User: The target is Group-specific protein from Bacillus, possibly one domain of it.

Target sequence: MEHLEKVNRPQNLDEFIQQRCIVAIDKKIEAQLFYKACMKAFGLTKVSFIGTRTFYKNLKNMGLVLKKSNNNKIYIFGLTLK

Starting minibinder: SEEEAEEAVRALRRLSERFSADQVVALRAWRGEELFSSRLSRRVRREVGEVLRELGRRSPAGRRFYEAFLRAQ

The predicted pose of the binder on its target:
Amino acid sequence: MEHLEKVNRPQNLDEFIQQRCIVAIDKKIEAQLFYKACMKAFGLTKVSFIGTRTFYKNLKNMGLVLKKSNNNKIYIFGLTLK
Amino acid sequence: SEEEAEEAVRALRRLSERFSADQVVALRAWRGEELFSSRLSRRVRREVGEVLRELGRRSPAGRRFYEAFLRAQ
């Protein structure tokens, strides 16, 4: 268990999605929660890092759909965390 | 706008390079309106149609998405 976690850390967003996410038409996830999970997986929780604005721009540039919902939270559509 | 639709076409192509056809449909199915607009140029609508047609060849969900596009034209 412990050695697999350290060996299998995703190095970029593509790897994170393939390794740690479920992609399905009926899924969505709050963008802020997704951001925190990515930063933790990359090992950036305490160190200098990318801010949410730039991160969300990168998600959009990758082709993901981000939309503000009725509760003013931003959601990413088509995926969630495992 | 046409600029947004062109970026959406590029996004579909970028996603298709990284994900399976079923995944691409799942990631984009919620925002078909930008891709389906009859107000887009003929060139952009043809590019959208080509990408969606290919997705439809690879996946039943992709076929339904492509058929929705055709109905909107």

Advisor: All structures and outcomes here come from computed predictions, not from measured affinities.

User: Step 1 mutates the binder with L15I and L27Q. L15, in helix 1, touches target M62 and G63, while L27, in helix 2, sits against target V23, L64, G78 and L79. What happens?

Advisor: The pair is predicted to impair binding severely, and no reliable pose emerges. Glutamine puts a polar amide into a hydrophobic patch, and isoleucine branches closer to the backbone than leucine. Either could be responsible.

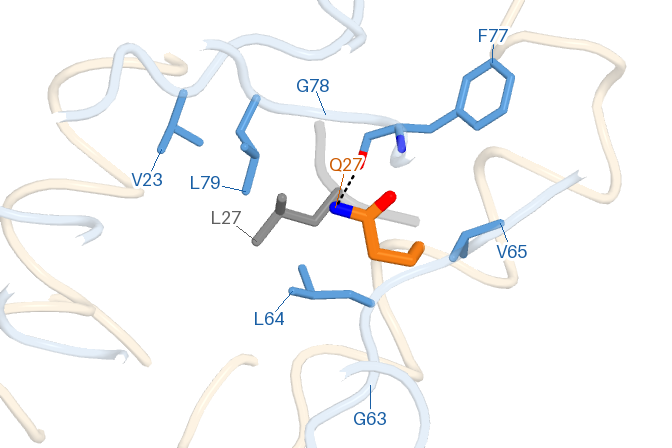
L27Q near target V23, L64, G78 and L79, with the old side chain gray, the new one orange and target residues blue. Dashes in these pictures mark polar contacts in a single prediction; only those that persist from model to model count as bonds in the text.

User: Step 2 pairs L15M with A26K. In helix 2, A26 rests on target A24 and I25.

Advisor: A large predicted loss follows, with the binder's placement uncertain. A long, charged lysine may not fit where alanine does, though methionine could also be at fault.

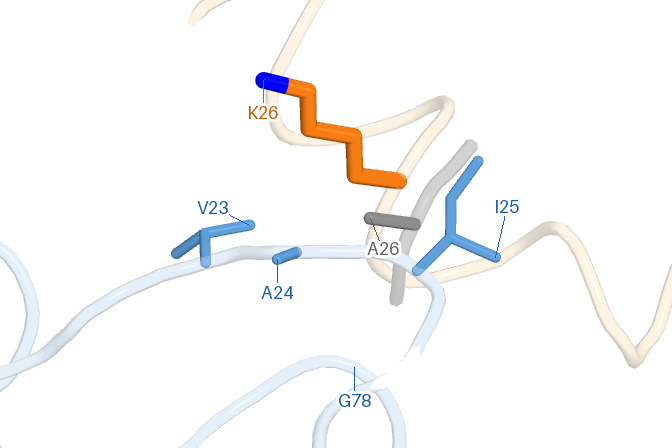
A26K beside target V23, A24, I25 and G78.

User: Step 3 is S38R, at a binder loop position with no lasting target contact.

Advisor: It is predicted to improve binding and joins the incumbent, the best design so far. R38 makes no lasting contact either, so the contacts don't explain the gain.

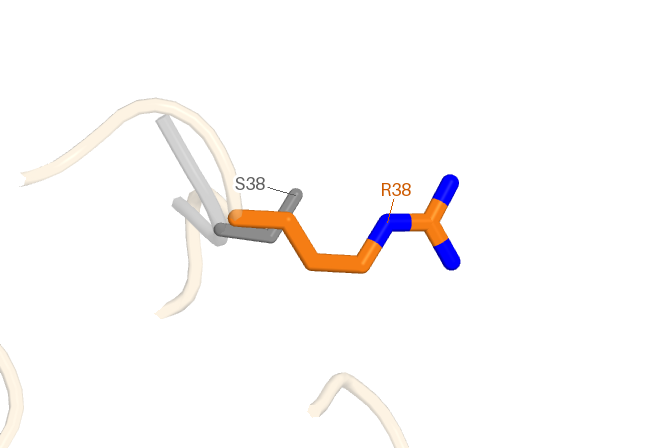
S38R, with the old binder laid onto the new pose and no target residue near enough to draw.

User: Step 4 tries L15Y alone, replacing the leucine against target M62 and G63.

Advisor: This is predicted to weaken binding sharply, leaving no trustworthy pose. Glycine lets a partner come close to the target backbone, and that space probably suits leucine's shape better than a bulky ring.

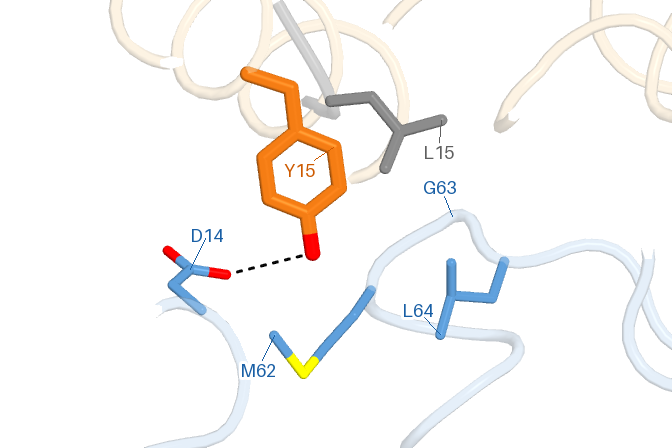
L15Y with target D14, M62, G63 and L64.

User: Step 5 combines R28K and R31Q. In helix 2, R28 hydrogen-bonds to the backbone of target G63 and touches V65. R31, in the next loop, also touches V65.

Advisor: Together they are predicted to be beneficial, and both are kept. K28 retains the G63 bond but leaves V65, which Q31 still touches. Binder W30 gains a hydrogen bond to the backbone of target I25, and another from its own backbone to target K67. The shorter side chains may let the loop settle closer.

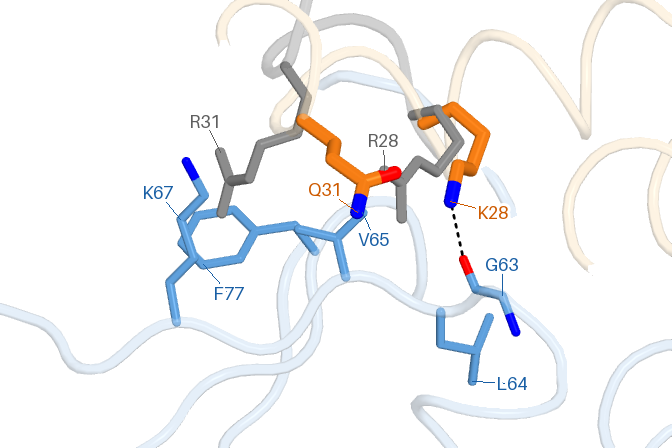
R28K and R31Q near target G63, V65 and K67.

User: Step 6 is A26M. The incumbent's A26 lies against target V23, A24 and I25.

Advisor: The mutation is predicted to be strongly deleterious, and the model finds no convincing pose. Methionine is hydrophobic, as alanine is, so size is the likely problem.

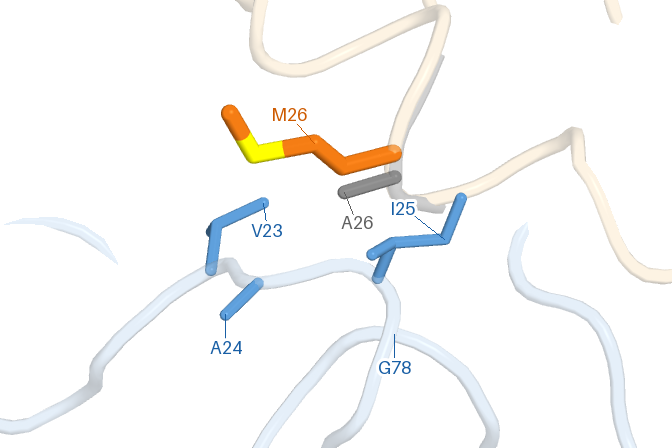
A26M beside target V23, A24 and I25.

User: Step 7 puts A26Y against those same target residues. How does a ring fare?

Advisor: It gives a large predicted loss. Y26 still touches V23, A24 and I25, so the contacts alone don't explain it. Taken with methionine, the result suggests that a close approach here needs a small side chain.

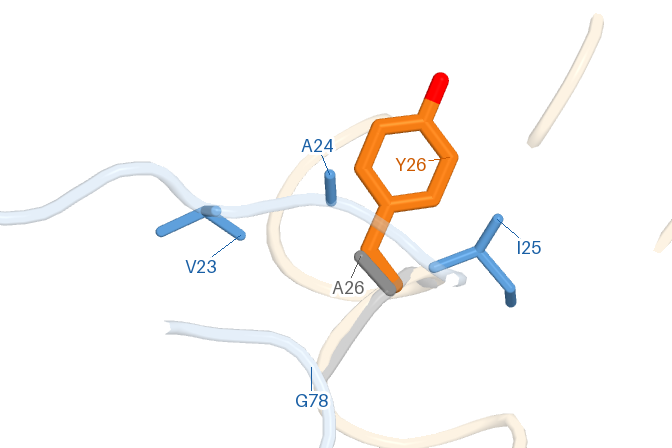
A26Y beside target V23, A24 and I25.

User: Step 8 is W30Q. This loop tryptophan leans on target F77 and makes those hydrogen bonds to I25 and K67.

Advisor: The change is predicted to strengthen binding and enters the incumbent. Q30 gives up the I25 bond but keeps the F77 contact and the backbone bond to K67. A large aromatic seems unnecessary here, though the contacts don't show why glutamine does better.

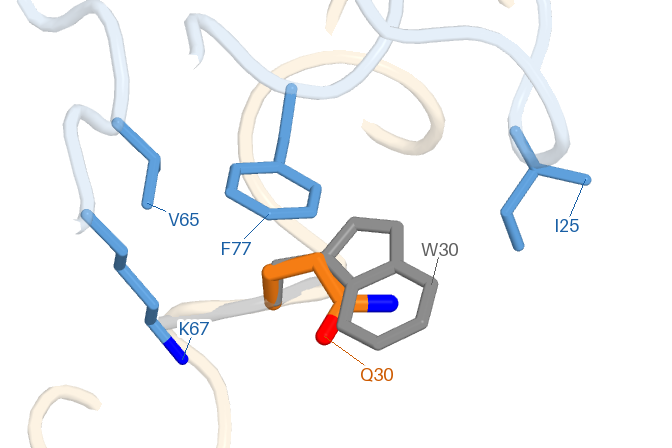
W30Q near target I25, K67 and F77.

User: Step 9 brings F19Y, Q30N and G32R. F19, in the loop after helix 1, touches target D14, I17, Q18 and M62. Q30 meets target K67 and F77, and G32, in helix 3, has no persistent contact.

Advisor: The set is a predicted gain, and all three carry forward. Y19 loses M62 but keeps its other partners and adds a hydrogen bond to D14, whose carboxylate suits a hydroxyl donor. N30 preserves glutamine's contacts, and R32 forms no stable ones. The new bond may help, but no mutation can be credited alone.

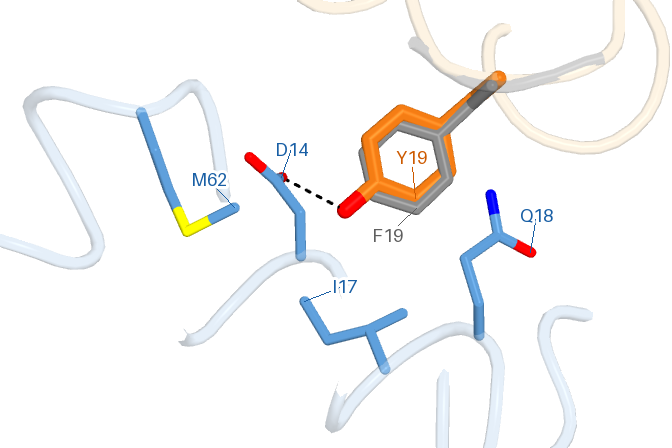
F19Y among target D14, I17, Q18 and M62.

User: Step 10 tries Y19F, L27M and A29M. Y19 bonds to target D14, L27 covers target V23, L64, G78 and L79, and A29, in helix 2, touches target I25.

Advisor: The combination is predicted to be about neutral, so the incumbent stays. F19 trades the D14 bond for contact with M62, M27 keeps only V23 and L64, and M29 still meets I25. Binder N30 engages target K67 more closely, while binder R18 loses its backbone bond to target Q18. Gains and losses may cancel, but the tyrosine hydroxyl appears dispensable in this setting.

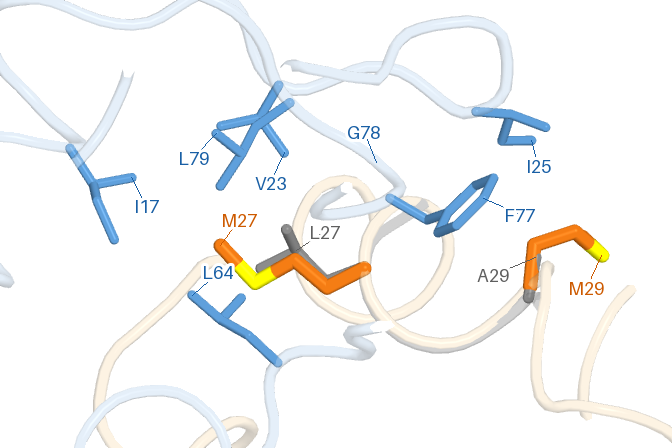
L27M and A29M near target V23, I25 and L64.

User: Step 11 is Q31R, restoring arginine where glutamine touches target V65.

Advisor: Predicted binding is essentially unchanged, and Q31 remains. R31 keeps V65 and adds a hydrogen bond to the backbone of target L66, perhaps offset by the cost of fixing a flexible side chain in place.

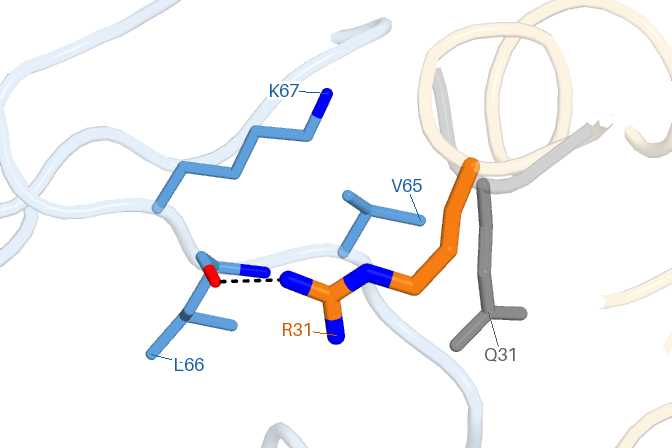
Q31R beside target V65, L66 and K67.

User: Step 12 joins R14T and L27Q. R14, in helix 1, hydrogen-bonds to the backbone of target N61, and L27 fills the patch around target V23 and L64.

Advisor: They are predicted to impair binding greatly, with no dependable pose. Threonine is probably too short to reach N61, and glutamine again makes a hydrophobic contact polar. Their effects can't be separated.

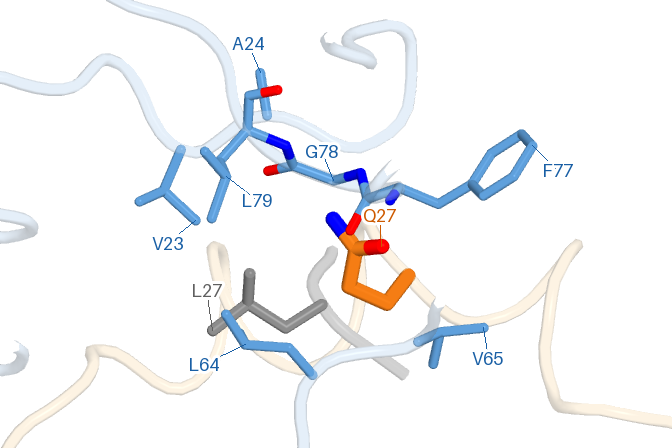
L27Q near target V23, L64 and L79, with the variant laid onto the earlier design's pose.

User: Step 13 is Q23Y. In helix 2, the incumbent's Q23 hydrogen-bonds to target Q18 and touches target V23.

Advisor: The result is a steep predicted loss, and the binding mode becomes uncertain. A rigid ring probably can't reproduce the amide's bond within the same space.

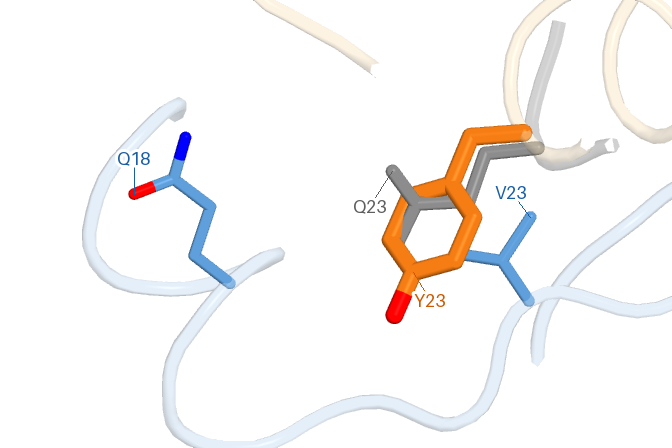
Q23Y with target Q18 and V23.

User: Step 14 makes A26G, L27Q and K28D. A26 touches target V23, A24 and I25, L27 covers the patch around target L64, and K28 bonds to the target's G63 backbone.

Advisor: This is predicted to be highly deleterious, and no pose is credible. Glycine can loosen a helix, glutamine adds polarity, and aspartate cannot donate a hydrogen bond to a backbone carbonyl. Any of these could contribute. Every variant carrying L27Q fares badly, but each has other mutations too.

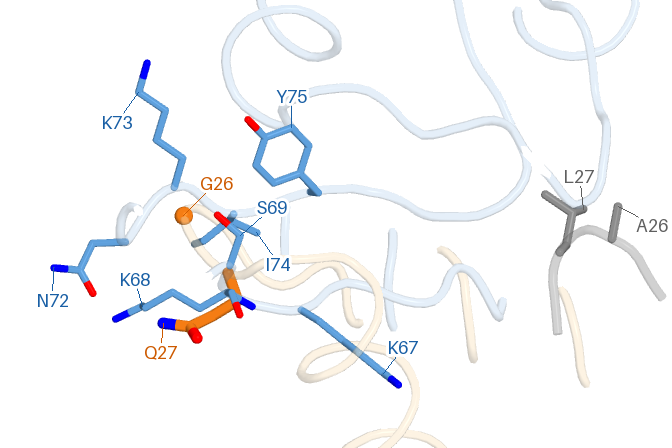
A26G and L27Q with target K67, K68, S69, I74 and Y75, the variant laid onto the earlier design's pose.

User: Step 15 is L27F alone, against target V23, L64, G78 and L79.

Advisor: It is predicted to be roughly neutral, and leucine stays. F27 holds V23 and L64 but loses G78 and L79, while binder Y19 picks up target M62. As with methionine, this suggests that hydrophobicity matters more here than exact shape.

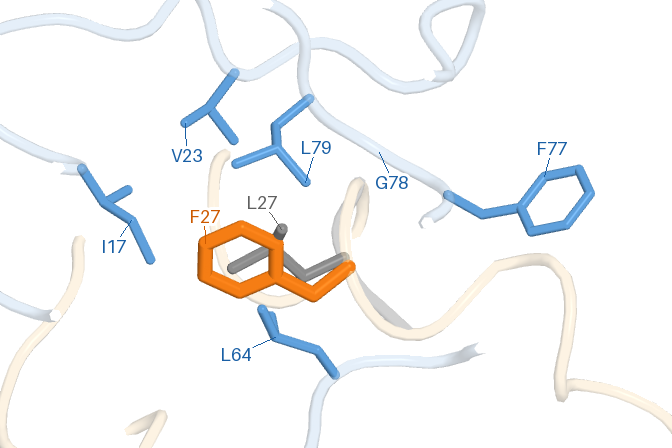
L27F near target V23, L64, G78 and L79.

User: Step 16 pairs Y19W with Q31E. Y19 bonds to target D14 and lies against I17 and Q18, while Q31 touches target V65.

Advisor: The pair is predicted to weaken binding markedly. The binder shifts, W19 retains only I17, and binder R18 and Q23 lose their hydrogen bonds to target Q18. E31 still touches V65. The larger ring may push the binder out of position, although the new negative charge could also matter.

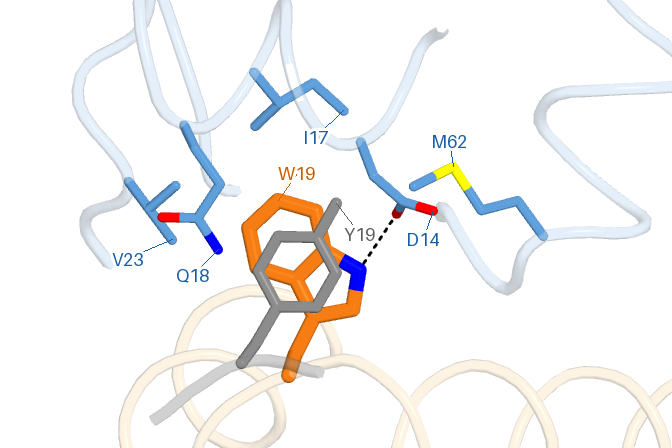
Y19W among target D14, I17, Q18, V23 and M62.

User: Which design is best overall?

Advisor: The incumbent from step 9, which differs from the start by F19Y, R28K, W30N, R31Q, G32R and S38R. It represents a large predicted gain, and its interface is modelled with confidence.

Final sequence: SEEEAEEAVRALRRLSERYSADQVVALKANQREELFSRRLSRRVRREVGEVLRELGRRSPAGRRFYEAFLRAQ

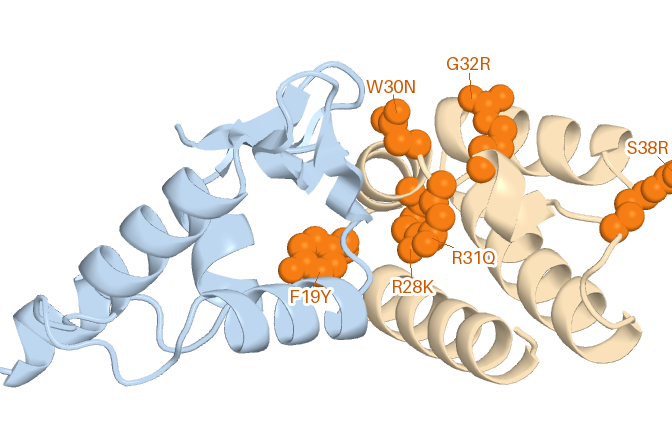
The whole final complex, with the target pale blue, the binder pale orange and side chains that differ from the start as orange spheres.

User: What does this target want from a binder?

Advisor: The predictions favor a hydrophobic residue at binder position 27 against target V23 and L64, where leucine, phenylalanine and, in combination, methionine all serve. They favor alanine at 26 against target V23, A24 and I25, leucine at 15 against target G63, and tyrosine or phenylalanine at 19 beside target I17 and Q18.

Around that core, the best design has polar links from binder R14 and K28 to the backbone of target N61 and G63, from binder Q23 to target Q18, and from binder R18 to target D14 by a salt bridge. Position 30, by target F77, accepts an amide side chain, and 31, on target V65, takes glutamine or arginine.

The predictions argue most clearly against bulk at 26 and tyrosine at 15 or 23. Glutamine at 27 and tryptophan at 19 also look unfavorable, though both appear only alongside other mutations.